Client: The target is bacterial TsaE. The site mixes greasy side chains with many acidic ones and a few arginines, spread over helices and loops. How does a small binder cover nonpolar surface there without stranding charges away from water?

Consultant: We can follow a 67-residue helical minibinder through single replacements, each compared with the running best. All the structures and binding effects here are computed predictions, not measurements.

Client: The target sequence is: MNCIEVKGLEKTQEIALKLGQSLRRGDIICLTGDLGAGKTTFTKALAMGLGVTDTVTSPTFTIIQEYEGRLPLYHFDVYRIDDPQAMEDIGFDEYLFGDGVCVIEWANIIKELIPNNSLWIEILVNGEEERRIYFNYSVGYEKIIEELLKI

The starting binder is: NIEEAEKIFKELLKEAYTANDKGDFKYLEKEVEKLMKQLAKSGSPEAKKLIKRLERFHESLRRMIER

What does F57A do, in the binder's third helix?

Consultant: It is predicted to destabilize the complex. The binder's F57 rests against the target's F97, and with alanine the design has no reliable placement. Losing the ring probably leaves a hole in the nonpolar contact. The starting design remains the running best.

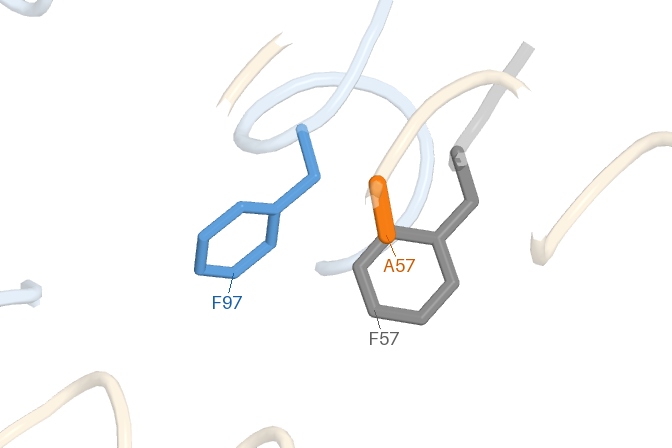
F57A is shown by the target's F97, with the old side chain gray, the new one orange and target residues blue. In every panel, a dashed line is a polar contact in that particular model; the description keeps to bonds found in a majority of the models.

Client: What about Y17E, in the first helix?

Consultant: Affinity is expected to fall. The tyrosine lies against the target's D93, L96, F97 and L113 through P115, hydrogen bonds to the L113 backbone, and makes a backbone-to-backbone bond with N116. With glutamate, the binding mode is uncertain. An acid plausibly repels D93 and covers the nonpolar residues poorly.

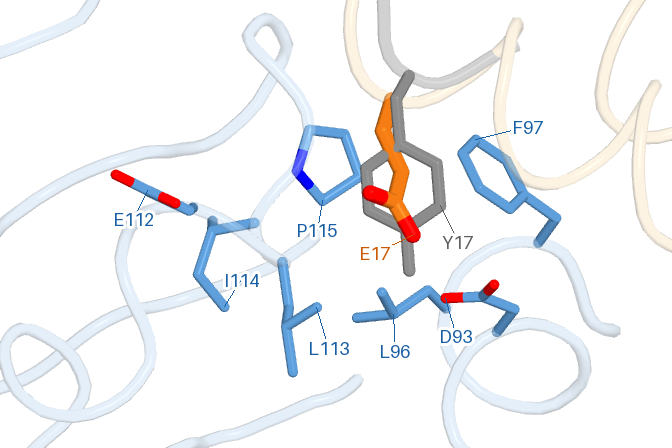
Y17E is shown with the target's D93, L96, F97 and E112 through P115.

Client: And L13V, a turn earlier on that helix?

Consultant: Predicted affinity is essentially unchanged. Leucine touches the target's D93 and F97, while the shorter valine keeps only F97. The binder's F9 also loses the target's E94, and its Y17 loses D93. Keeping a nonpolar group on F97 may be enough here, but with no gain, leucine stays.

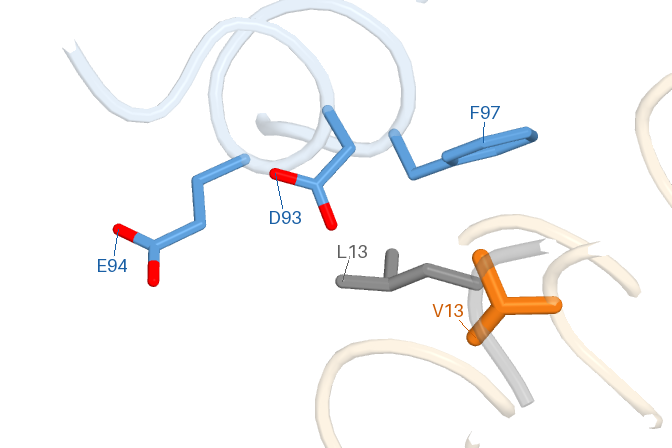
L13V is shown with the target's D93, E94 and F97.

Client: How does K10V fare?

Consultant: This design is predicted to destabilize the complex, and its position on the target is unresolved. The lysine only grazes the target's E88, so direct contact explains little. Its positive charge may help at a distance, or valine may suit the helix less well.

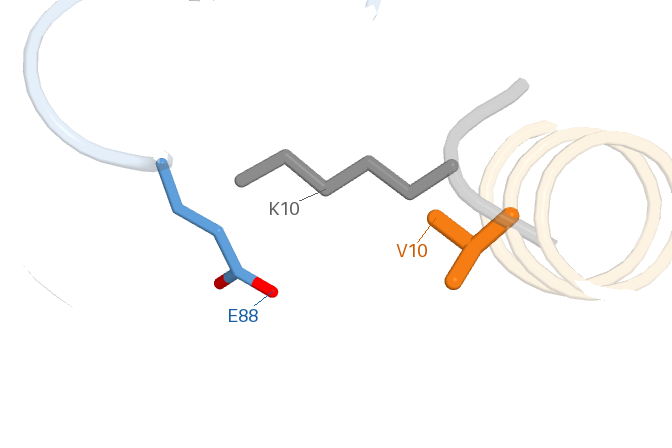
K10V is shown with the target's E88.

Client: What happens with R53L, in the third helix?

Consultant: It is expected to reduce affinity. The arginine forms a salt bridge with the target's E94, whereas the leucine design finds no convincing fit. Leucine cannot pair with a carboxylate, which likely leaves E94 short of a partner.

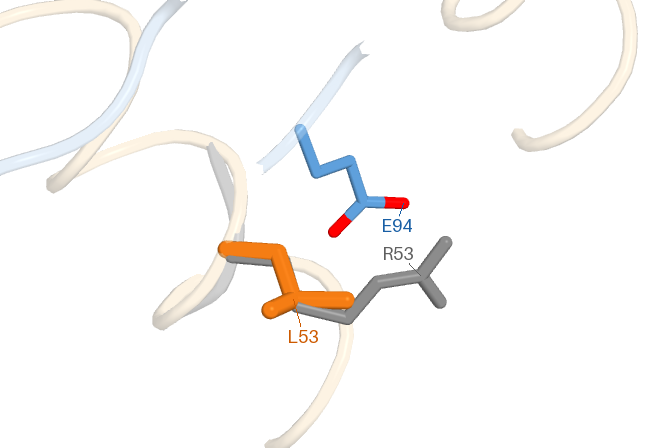
R53L, overlaid on the earlier design's pose, is shown with the target's E94.

Client: And E15M, in the first helix?

Consultant: The predicted stability of the complex hardly moves. Neither glutamate nor methionine keeps a lasting contact with the target, so the added nonpolar surface apparently has nothing to cover.

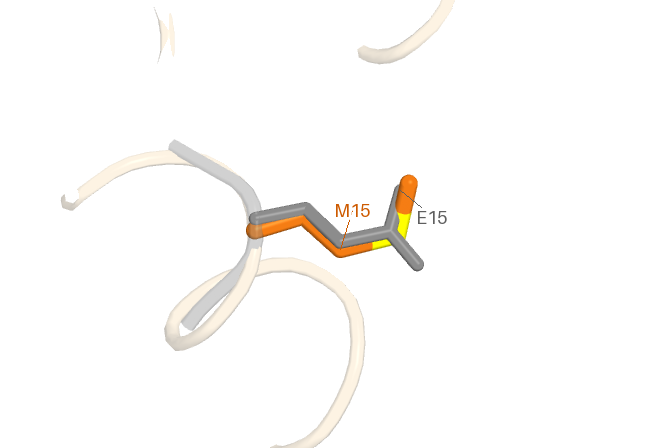
E15M is shown, with no target residue near enough to draw.

Client: What about its neighbor, with A16V?

Consultant: That replacement is predicted to destabilize the complex. Alanine sits against the target's F97, and the valine design cannot be placed with confidence. My inference is that the space fits a methyl group and a branched side chain crowds it.

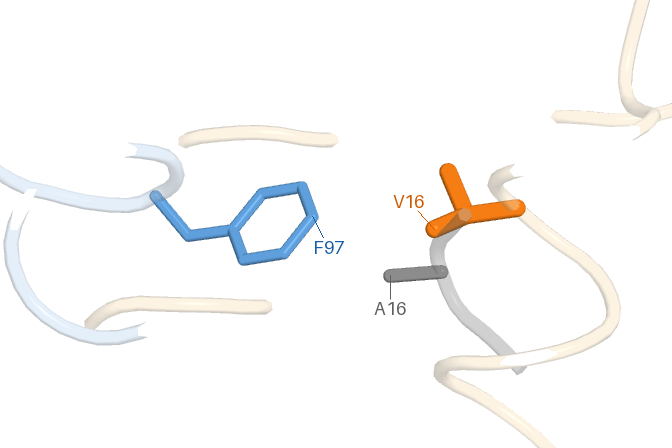
A16V is shown with the target's F97.

Client: Returning to binder position 13, what does L13E do?

Consultant: Lower affinity is expected. Leucine's contacts with the target's D93 and F97 give way to a doubtful arrangement. Since valine is tolerated, the likely trouble is chemical: glutamate brings a negative charge beside an aromatic ring and the target's acids. The starting design is still the running best.

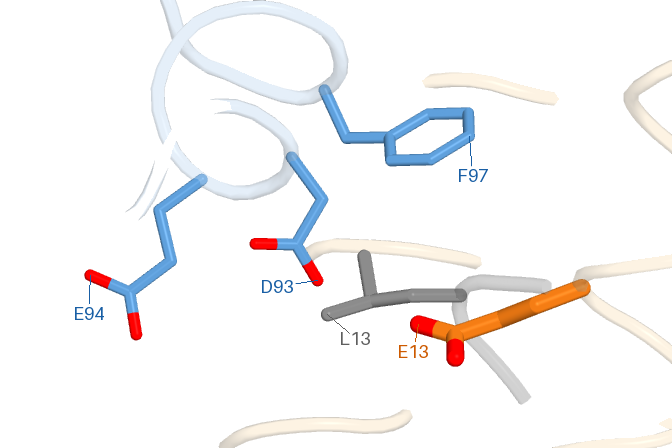
L13E is shown with the target's D93, E94 and F97.

Client: And N20S, in the loop after the first helix?

Consultant: Affinity is expected to stay about the same. Asparagine hydrogen bonds to the target's N116, while serine makes no persistent contact. That bond seems dispensable, perhaps because water can take its place.

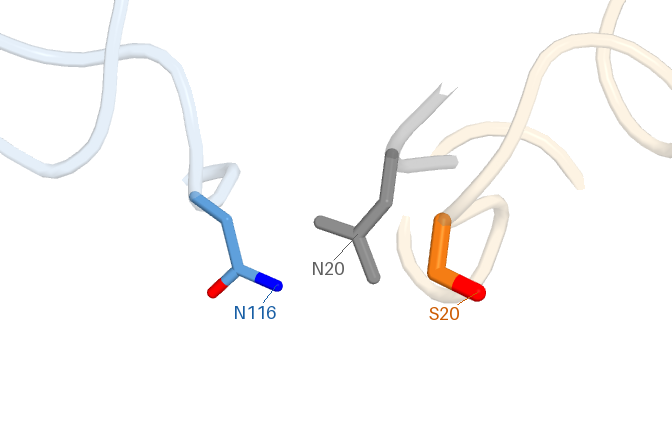
N20S is shown with the target's N116.

Client: How does Y17D compare?

Consultant: It is predicted to destabilize the complex. As with glutamate, no dependable pose replaces the tyrosine's broad contact around the target's L96, F97 and L113. Aspartate offers even less nonpolar surface and would again put an acid near the target's D93.

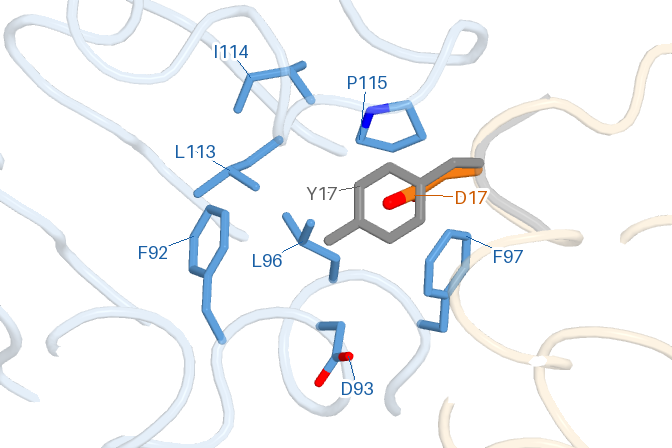
Y17D, overlaid on the earlier design's pose, is shown with the target's F92, D93, L96, F97 and L113 through P115.

Client: And Y17R?

Consultant: This is expected to enhance affinity greatly, and the design becomes the running best. Arginine still lies against the target's D93, L96, F97 and L113, and adds a salt bridge to D93. It gives up tyrosine's contacts with I114 and P115 and the backbone bonds to L113 and N116. Elsewhere, the binder's L13 reaches the target's E94 and its K14 pairs with E88, although its R63 comes near the like-charged R25.

Arginine's long stem can cover nonpolar surface while its tip pairs with an acid. That probably explains why it fares so differently from glutamate and aspartate.

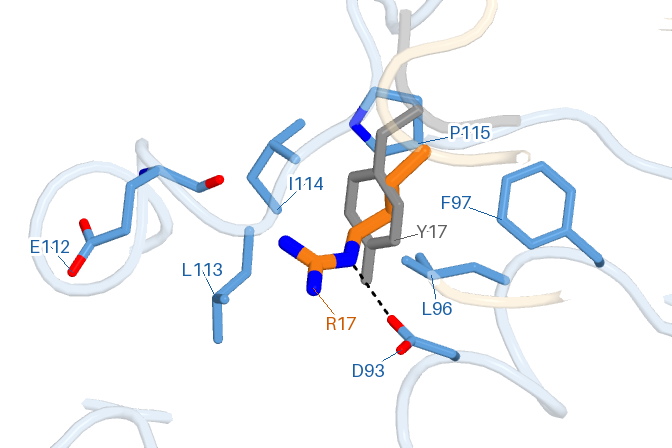
Y17R is shown with the target's D93, L96, F97 and E112 through P115.

Client: With R17 carried forward, what does E59R do in the third helix?

Consultant: It is predicted to leave the complex about as stable. Glutamate has no regular partner, while arginine forms a salt bridge with the target's D99. The binder's R63 also pairs with D99, shedding both its hydrogen bond to the target's R25 backbone and its closeness to that residue's charge. The binder's R56 gains the target's E94 and G98. The new charge pairs bring no net benefit, possibly because they replace good interactions with water. E59 stays.

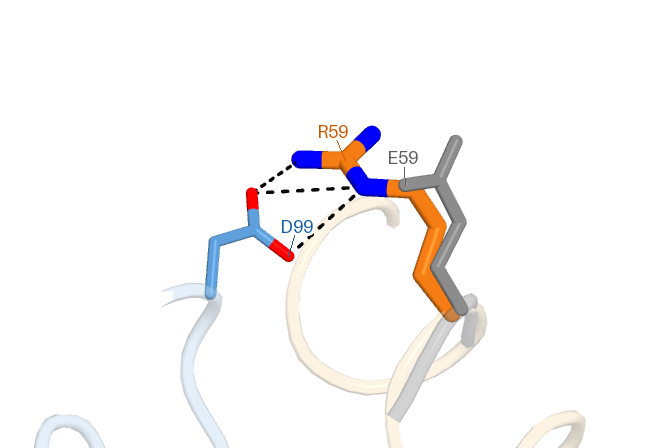
E59R is shown with the target's D99.

Client: What about M36I, in the second helix?

Consultant: No real change in affinity is expected. Neither side chain engages the target consistently, and exchanging one nonpolar residue for another appears to be tolerated.

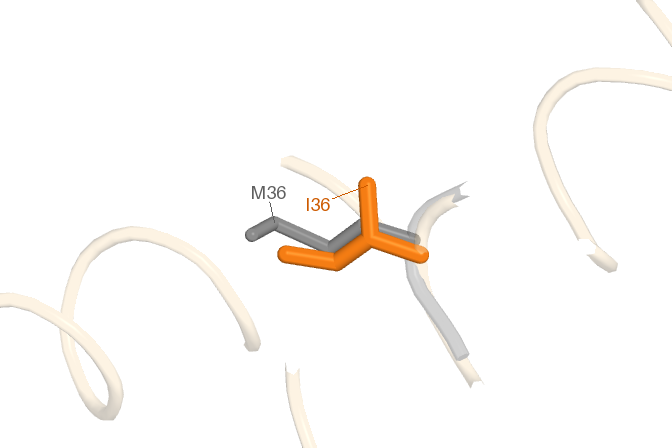
M36I is shown, with no target residue close enough to include.

Client: And F9T, in the first helix?

Consultant: It is predicted to destabilize the complex severely. Phenylalanine lies against the target's E94, and threonine loses that contact, though the binder's R17 gains a backbone-to-backbone bond with the target's N116. One lost contact hardly explains so large an effect. The ring may also support the binder's own helical packing. F9 is kept.

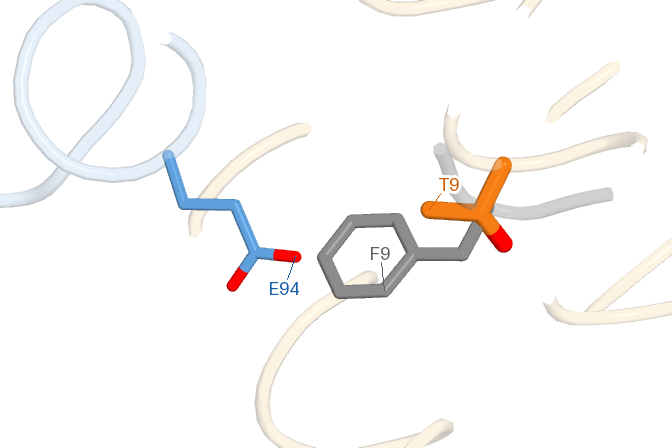
F9T is shown with the target's E94.

Client: How does R56T fare, in the third helix?

Consultant: It is predicted to stabilize the complex, and this design is now the running best. Arginine touches the target's D99 without a salt bridge, while threonine touches both G98 and D99. A compact side chain may settle more closely against this loop, with less flexibility to lose on binding.

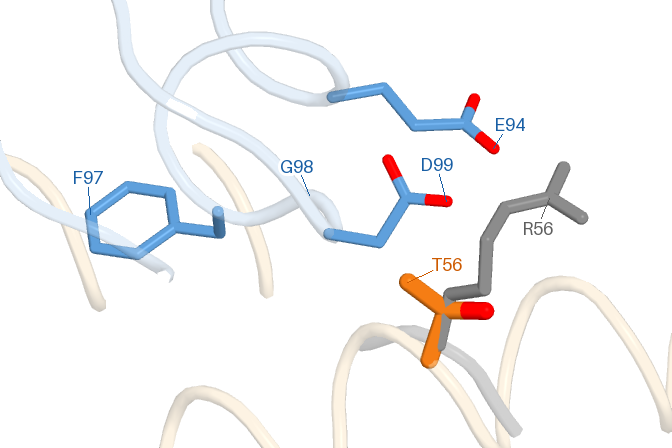
R56T is shown with the target's E94, F97, G98 and D99.

Client: With R17 and T56 in place, what does L28I do?

Consultant: Predicted affinity remains much as it is. This position in the binder's second helix has no sustained target contact with either isomer, so leucine stays.

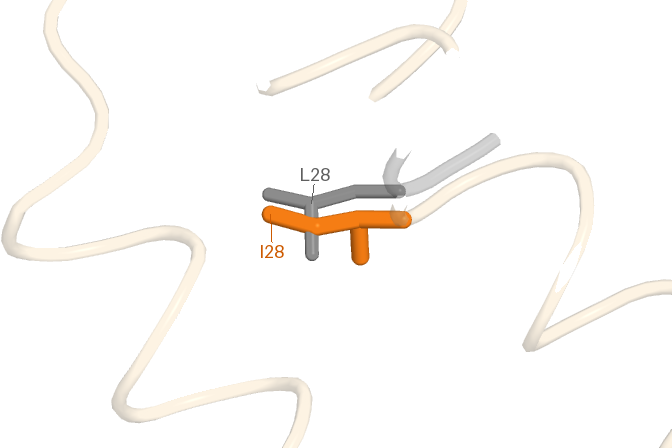
L28I is shown, with no target residue within drawing range.

Client: Which design is best overall?

Consultant: The one carrying Y17R and R56T. It is expected to enhance affinity greatly over the start, and its modelled interface is confident. Its sequence is: NIEEAEKIFKELLKEARTANDKGDFKYLEKEVEKLMKQLAKSGSPEAKKLIKRLETFHESLRRMIER

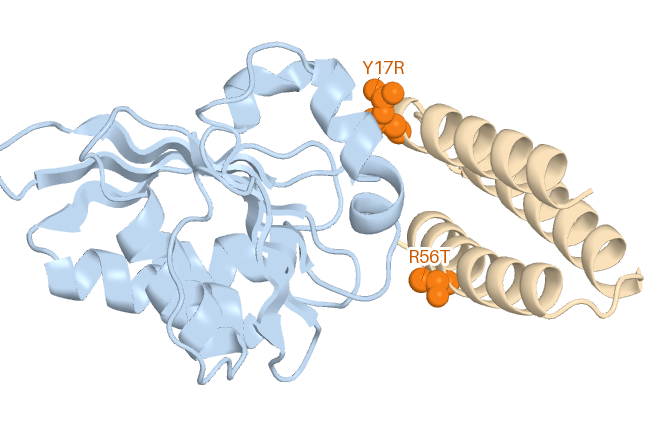
The final complex is shown with the target pale blue, the binder pale orange and the replaced side chains, R17 and T56, as orange spheres.

Client: So what does this target want from a binder?

Consultant: The predictions favor a fitted nonpolar cover for the target's F97, made from the binder's large F57, small A16 and aliphatic L13, with S60 alongside. Around it, they favor positive side chains facing the target's acids. In the final model, the binder's R17 pairs with D93, touches L113 and hydrogen bonds to the E112 backbone, while its R53 pairs with E94 and its K10 with E88. They also favor the binder's F9 ring against the target's E94, and a compact T56 against the target's G98 and D99.

On the binder, they argue against acids at positions 13 and 17, extra bulk at 16, shrinking the rings at 9 and 57, and nonpolar replacements for K10 and R53. An added salt bridge does not guarantee a predicted gain, as E59R shows, and the replacements away from the interface make little difference.